Design review of a nanobody against a DUF3768 domain-containing protein

The target was a DUF3768 domain-containing protein from the Rhizobium/Agrobacterium group.

Target sequence: MEKVVDPKIFRIRYLNDELRTEGSCRNGRVVAAGRLAQEHEKIGAVAAAVAAFDEWSDGDDPYGEHDFGKLDVDGEAVIWKIDYFSLDELHGSDHPEDPNVTVRILTLMFAEDY

Starting nanobody, numbered sequentially rather than by an antibody scheme: QVQLVESGGGLVQAGGSLRLSCAASGLTDDIVLKGWFRQAPGKEREFVAAIGRNGSAVYADSVKGRFTISRDNSKNTQYLQMNSLKPEDTAVYYCAALLLGEDPEQDLQWYWGQGTQVTVSS

Computed backbone of the complex, before any changes:
Amino acid sequence: MEKVVDPKIFRIRYLNDELRTEGSCRNGRVVAAGRLAQEHEKIGAVAAAVAAFDEWSDGDDPYGEHDFGKLDVDGEAVIWKIDYFSLDELHGSDHPEDPNVTVRILTLMFAEDY
Amino acid sequence: QVQLVESGGGLVQAGGSLRLSCAASGLTDDIVLKGWFRQAPGKEREFVAAIGRNGSAVYADSVKGRFTISRDNSKNTQYLQMNSLKPEDTAVYYCAALLLGEDPEQDLQWYWGQGTQVTVSS
């Protein structure tokens, strides 16, 4: 069986990278969660480090969507992830490659809250 | 809710220096991060440097040791000192600010300036 790489992955990666590195895309949001949401003085450094993130691995990014990463920020373990929802935000999106029907949420958090 | 205006770009020889400035106005008390991104022709915008409320600064690996971000909170102004410039630093540089949003999750919103051109000739 010959497997063709799904071109939707490249579109999903583009949209995820746009949200992460530029802070916005259509129907995209960035949020801080858990302890990080309470520590306003640290949110900026975490967000900047996530925007600079480029350490992709097969373990953390097996499909190449660029939807998850881990890093250290000022000695604290950080996780970021992107989730895809339908526009009503009640279900996962059936079309994560289409920003017109998908709410894309980048969540920043300390790893302890993952 | 904030406006950001960059200045200080221009043409410089390799090995030279420039200092970029960014003045912020509007609801500046909500800013949690001040930063700089850049975009070279045909490339995606990339992170350069940022400084948080607590004074912690973060730099892209490509500029560490050469660029320094700083701020003057009394003037709502941030600066990027760029030393030892290389032709690959040629780009439009964008001032950026990250603002706190609303609960229950802490929404975050980036605001951008219009950009200032930096050209490094060999």
């Amino acid at each position: 069986m010959e497997k063709v790489v799904d071109p939707k992955i490249f579109r999903i990666r583009y949209l995820n990278d746009e949200l992460r590195t530029e802070g916005s895309c259509r129907n995209g949001r960035v949020v801080a969660a858990g302890r990080l949401a309470q520590e306003h003085e640290k949110i900026g450094a975490v967000a900047a480090a996530v925007a600079a993130f480029d350490e992709w691995s097969d373990g953390d990014d097996p499909y190449g969507e660029h939807d998850f990463g881990k890093l250290d920020v000022d000695g604290e373990a950080v996780i970021w992830k992107i989730d895809y929802f339908s526009l009503d935000e009640l279900h996962g999106s059936d079309h994560p490659e289409d920003p017109n029907v998908t709410v894309r949420i980048l969540t920043l958090m300390f790893a302890e809250d993952y | 809710q904030v406006q950001l205006v960059e200045s200080g770009g221009g043409l410089v020889q390799a090995g030279g220096s420039l200092r970029l400035s960014c003045a912020a106005s509007g609801l500046t008390d909500d800013i949690v991060l001040k930063g700089w991104f850049r975009q070279a022709p045909g490339k995606e915008r990339e992170f350069v440097a940022a400084i948080g409320r607590n004074g912690s600064a973060v730099y892209a690996d490509s500029v560490k040791g050469r660029f320094t971000i700083s701020r003057d909170n009394s003037k709502n102004t941030q600066y990027l000192q760029m030393n030892s410039l290389k032709p690959e630093d040629t780009a439009v540089y964008y001032c950026a600010a990250l603002l706190l949003g609303e609960d229950p999750e802490q929404d975050l919103q980036w605001y951008w300036g219009q950009g200032t051109q930096v050209t490094v000739s060999s």

All structures and binding outcomes here were predicted by computer rather than measured.

The first mutant put isoleucine in place of the binder's Leu33 (CDR1) and lysine in place of its Asn54 (CDR2). Leu33 had rested on target Gly44 and Ala48, while Asn54 had grazed target Glu41. Together, the substitutions impaired predicted binding. No reliable pose emerged, and neither could be blamed individually.

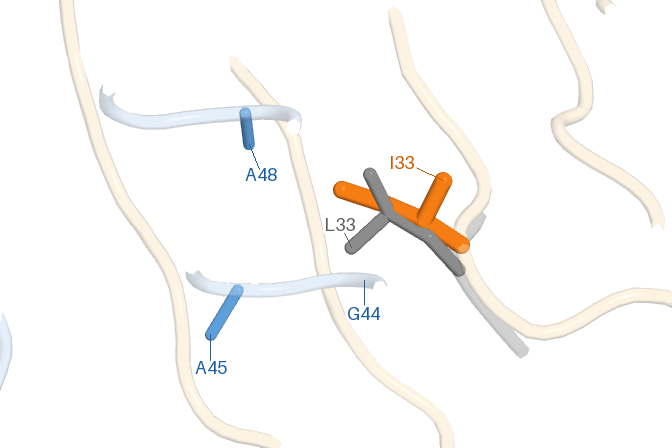
Isoleucine in place of binder Leu33 near target Gly44, Ala45 and Ala48, with the old side chain gray, the new one orange and target residues blue. In every panel, a dashed line is a polar contact in that particular model; the text goes by what most predictions agree on, which may be fewer bonds.

Leucine in place of Asp107 changed a CDR3 residue that lightly touched the target strand at Arg29, Val30 and Val31. This mutant was predicted to associate less readily than the starting design. It could not be placed with confidence, but losing a negative charge near target Arg29 may have been the cost.

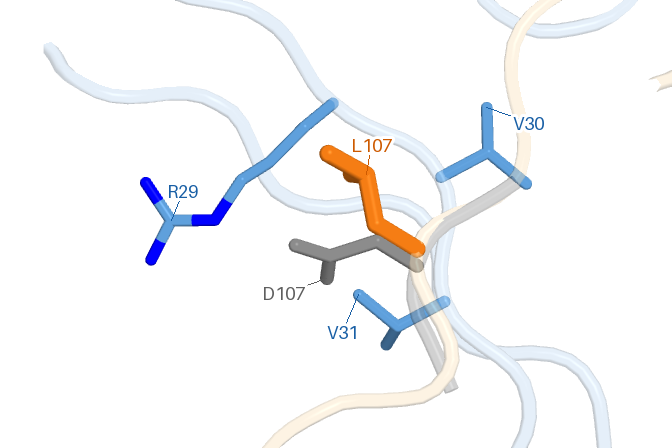
Leucine in place of binder Asp107, with target Arg29, Val30 and Val31.

Proline in place of the binder's Leu108 altered a CDR3 residue that made a backbone hydrogen bond with target Val30 and packed against target Val30 and Ile43. Predicted binding worsened relative to the starting design. The pose was uncertain, but proline lacks an amide hydrogen and probably disrupted pairing with the target strand.

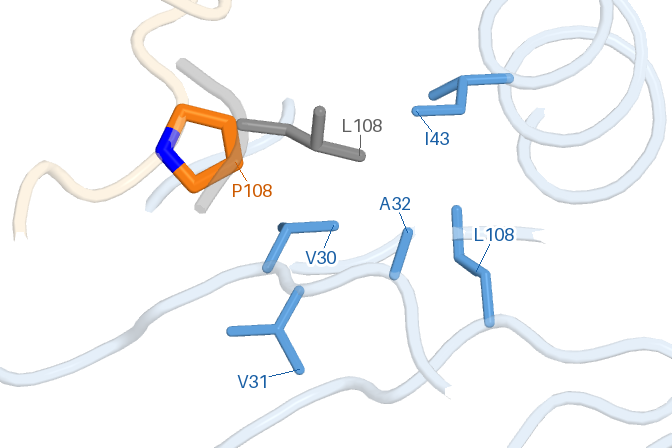
Proline in place of binder Leu108, laid onto the earlier pose, with target Val30, Val31, Ala32 and Ile43.

The next mutant combined methionine in place of Leu33 with three CDR3 substitutions: valine in place of Gln106, glutamate in place of Asp107 and tyrosine in place of Trp110. Gln106 had paired its backbone with target Ala32, touched target Ala37 and hydrogen-bonded to target His40; Trp110 had lain on target Glu22 and Gly23. The predicted effect was much stronger binding, making this the best design so far.

Val106 kept the backbone bond and packed against target Ala32 and Ala37. Glu107 leaned on target Arg29, Tyr110 on target Gly23 and Val30, and Met33 on target Gly44. Binder Leu100 and Leu108 gained contacts with target Ile43 and Val31, respectively. A closer fit along the strand may have helped, though the four contributions could not be separated.

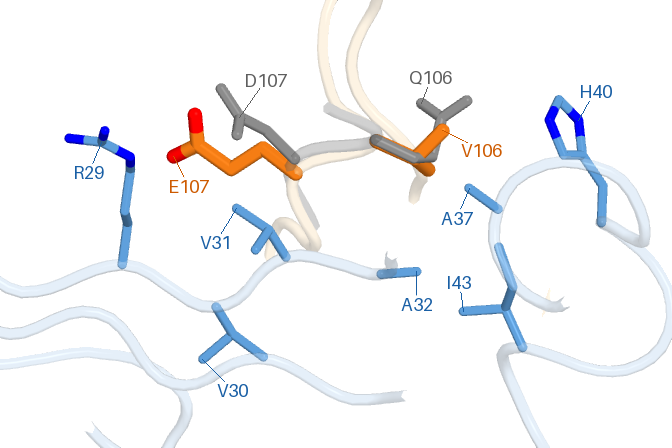
Valine in place of binder Gln106 and glutamate in place of Asp107, with target Arg29 through Ala32, Ala37 and His40.

Isoleucine in place of Glu105 replaced a CDR3 side chain that formed a salt bridge with target Arg29 and touched target Val31. The prediction was reduced binding. Isoleucine retained the valine contact, so the missing salt bridge was a plausible cause, although the newly gained contacts of binder Leu100 and Leu108 also disappeared.

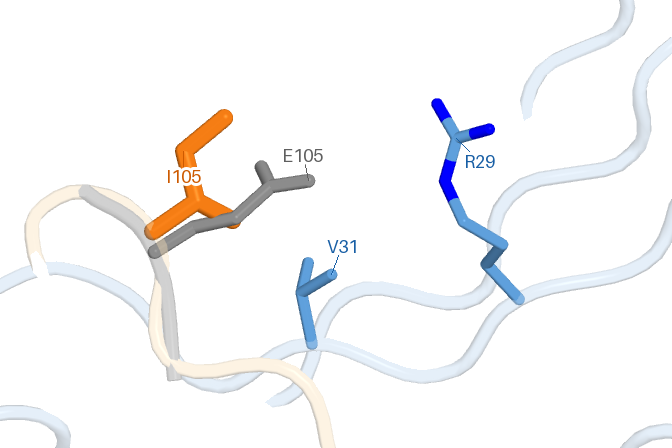
Isoleucine in place of binder Glu105, with target Arg29 and Val31.

For histidine in place of Leu98, a CDR3 residue that skimmed target Gly44 and Ala47, computed binding was lower. Histidine brushed only the alanine. Binder Phe37 lost target Ala51 and binder Leu108 lost target Val31, while Ser56 gained a hydrogen bond to target Asp74. A polar ring may have fitted poorly beside this nonpolar stretch of helix.

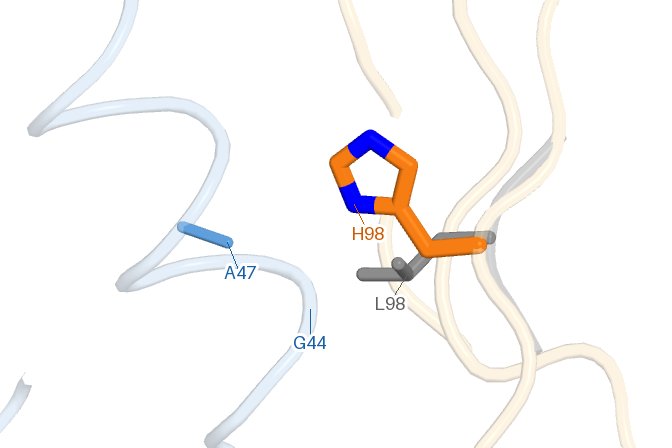
Histidine in place of binder Leu98, with target Gly44 and Ala47.

Isoleucine in place of Ala57 enlarged a CDR2 residue with no lasting target contact. In this binder, it improved predicted binding and was carried forward. Ile57 made no lasting contact either, but its neighbors Arg53 and Asn54 settled onto target Glu41, and Ser56 hydrogen-bonded to target Asp74. The benefit probably came indirectly through the loop's shape, despite binder Leu100 and Leu108 losing target Ile43 and Val31.

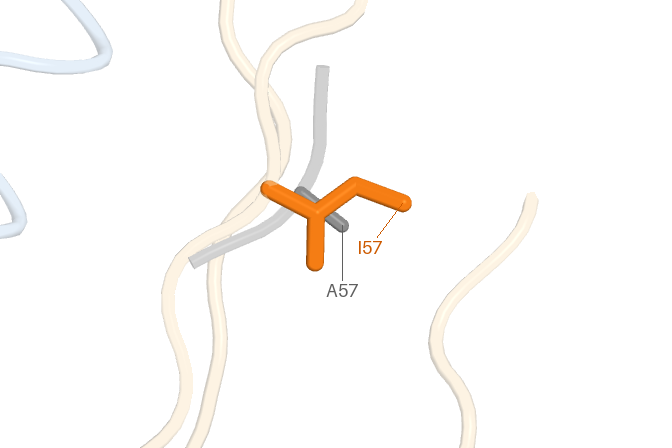
Isoleucine in place of binder Ala57, with no target residue close enough to draw.

Proline in place of Glu105 came next, when that binder glutamate only grazed target Ala32. The mutant was predicted to associate about as readily as the best design so far, and was not kept. Proline brushed target Val31. Unlike the earlier isoleucine, it had no salt bridge to break, which may explain the difference.

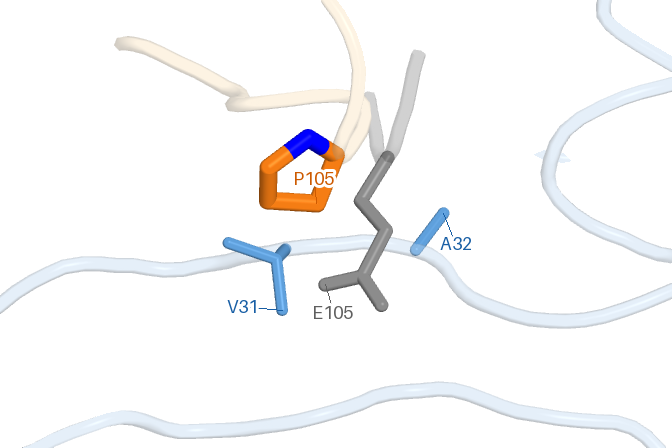
Proline in place of binder Glu105, with target Val31 and Ala32.

Another mutant carried asparagine in place of Met33, glycine in place of Ser56, alanine in place of Leu100 and leucine in place of Val106. The first three binder residues had contacted target Gly44, Asp74 and His40, respectively, and the fourth target Ala32 and Ala37. Predicted binding worsened.

Leu106 preserved its predecessor's contacts and Asn33 hydrogen-bonded to the backbone of target His40, but Gly56 lost the bond to target Asp74 and Ala100 made no stable contact. The pose shifted, separating framework Glu44, Arg45 and Phe47 from target Tyr14, Glu22 and Ala48. New contacts around target His40 and Gly44 apparently did not compensate, and no single substitution could be held responsible.

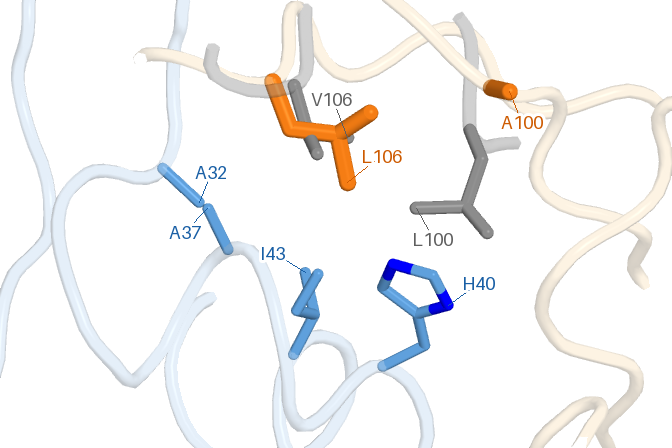
Leucine in place of binder Val106 and alanine in place of Leu100, with target Ala32, Ala37, His40 and Ile43.

Leucine in place of Met33, which sat on target Gly44, restored the binder's original residue. The expected effect was weaker binding. Leucine touched both target Gly44 and Ala48, and binder Asn54 and Val106 gained contacts, while Val58 lost target Ala49. This isolated a preference for methionine that the contacts did not clearly explain; perhaps its unbranched chain fitted the helix more comfortably.

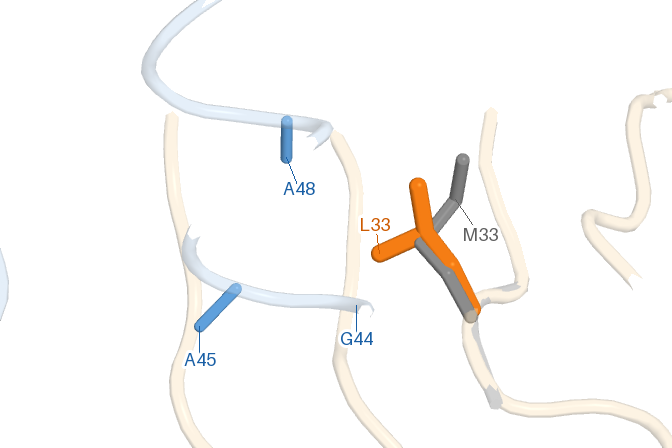
Leucine in place of binder Met33, with target Gly44, Ala45 and Ala48.

Isoleucine in place of Gly101 was paired with phenylalanine in place of Val106, both in CDR3. Gly101 had no persistent partner, whereas Val106 engaged target Ala32 and Ala37. The prediction was enhanced binding, and this became the best design so far. Phe106 kept the backbone bond and packed on both alanines. Ile101 found no steady partner, but binder Leu100 reached target Ile43, Glu102 met target His40, and Glu105 regained its salt bridge with target Arg29. Replacing a flexible glycine may have steadied the loop.

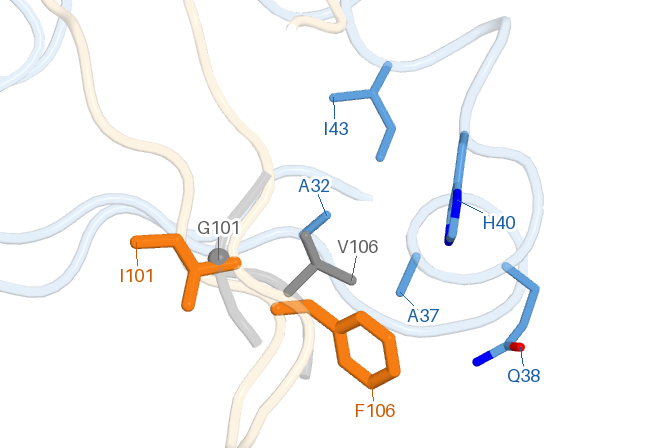
Phenylalanine in place of binder Val106 and isoleucine in place of Gly101, with target Ala32, Ala37, Gln38, His40 and Ile43.

For serine in place of the binder's Phe106, which covered target Ala32 and Ala37, computed binding was about steady, and phenylalanine stayed. Serine lost target Ala37 but retained packing and the backbone bond with target Ala32, suggesting that the main chain mattered more than the ring.

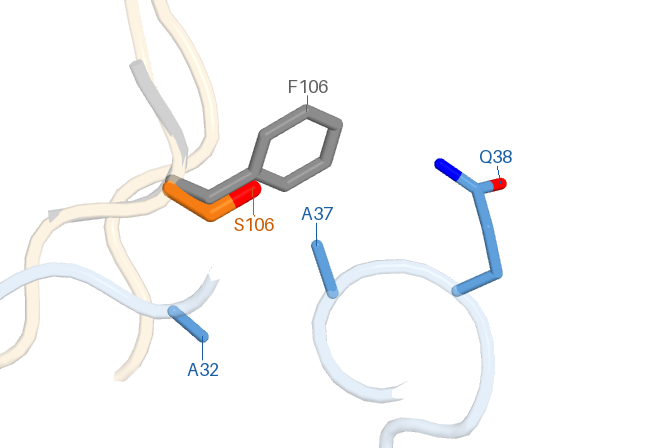
Serine in place of binder Phe106, with target Ala32, Ala37 and Gln38.

Isoleucine in place of Thr28, a CDR1 residue without a stable target contact, accompanied valine in place of Phe106. Together they had little effect on predicted binding and were not adopted. Ile28 remained unengaged and valine reproduced phenylalanine's contacts, although binder Val32 and Leu100 lost target Ile43. The tolerance at position 106 pointed to Ile101 as the likelier source of the earlier gain, though it was never introduced alone.

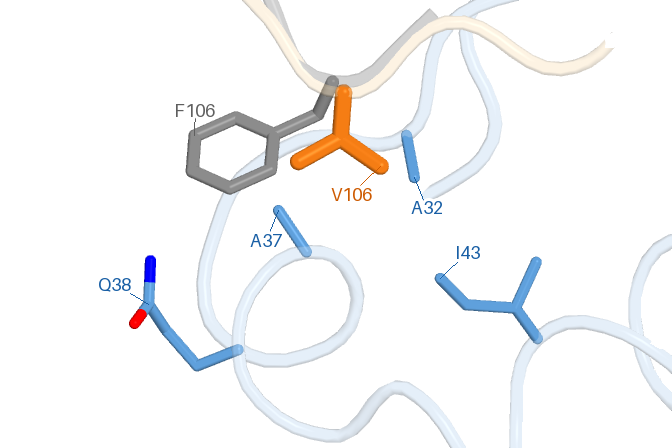
Valine in place of binder Phe106, with target Ala32, Ala37, Gln38 and Ile43.

Leucine in place of Val58 lengthened a CDR2 side chain lying against target Ala45 and Ala48. This mutant was predicted to associate less readily than the best design so far. Leucine met target Ala48 and Ala49 instead, while binder Phe47 lost target Ala51 and Arg53 lost target Glu41. The extra bulk probably nudged neighboring residues off the helix.

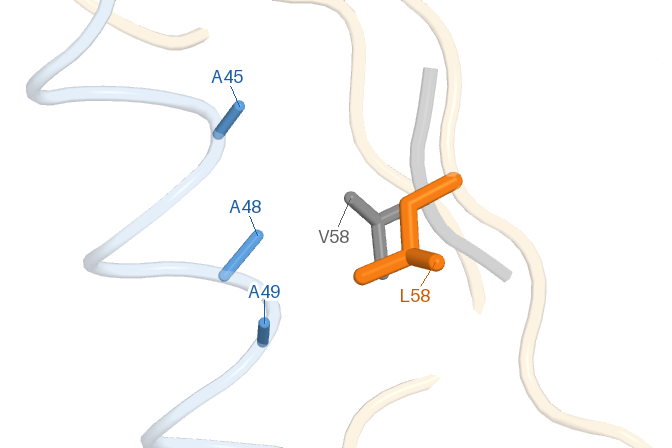
Leucine in place of binder Val58, with target Ala45, Ala48 and Ala49.

Lysine in place of Arg53 changed a CDR2 residue resting on target Glu41. Predicted binding held roughly level, and arginine was retained. Lysine only just reached the glutamate, so close packing there seemed dispensable, at least with the positive charge preserved.

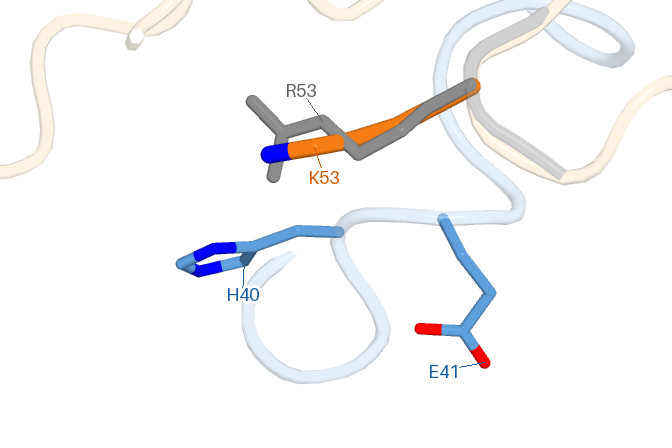
Lysine in place of binder Arg53, with target His40 and Glu41.

Aspartate in place of Val32 introduced a charge where CDR1 packed against target Ile43. The expected effect was much weaker binding. Aspartate lost that contact and merely brushed target His40 and Gly44, probably because a carboxylate is costly to strip of water beside a hydrophobic side chain.

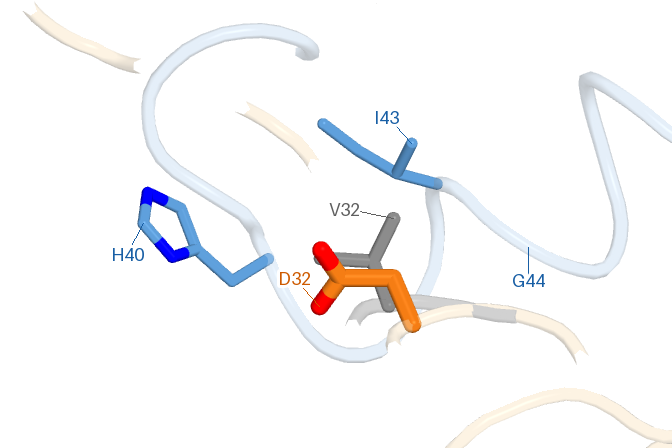
Aspartate in place of binder Val32, with target His40, Ile43 and Gly44.

The best design overall carried Met33, Ile57, Ile101, Phe106, Glu107 and Tyr110. It had a confidently modelled interface and was predicted to bind far better than the starting nanobody.

Final sequence: QVQLVESGGGLVQAGGSLRLSCAASGLTDDIVMKGWFRQAPGKEREFVAAIGRNGSIVYADSVKGRFTISRDNSKNTQYLQMNSLKPEDTAVYYCAALLLIEDPEFELQYYWGQGTQVTVSS

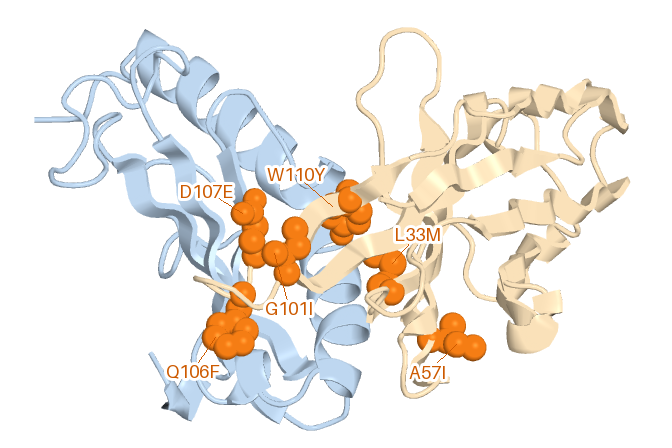
The final complex, with the target pale blue, the binder pale orange and side chains that differ from the start as orange spheres.

Along the target strand, the predictions favored backbone hydrogen bonds from binder positions 106 and 108 to target Ala32 and Val30. Position 106 accepted phenylalanine, valine or serine, whereas 108 did better with leucine than proline. Acidic residues at binder positions 105 and 107 suited target Arg29, although 105 tolerated proline when its salt bridge was absent.

Against the target helix from His40 to Ala52, the predictions favored nonpolar binder side chains of fitting size: Val32, Met33, Val58 and Leu98, alongside contacts from Phe37, Phe47 and Leu100. Around them, CDR2 made polar contacts with target Glu41 and Asp74, and binder Arg45, Tyr110 and Trp112 covered target Glu22. Isoleucine at binder position 57, and probably 101, appeared to help indirectly. The predictions argued against leucine at binder positions 33, 58 or 107, histidine at 98, isoleucine at 105 and, most strongly, aspartate at 32.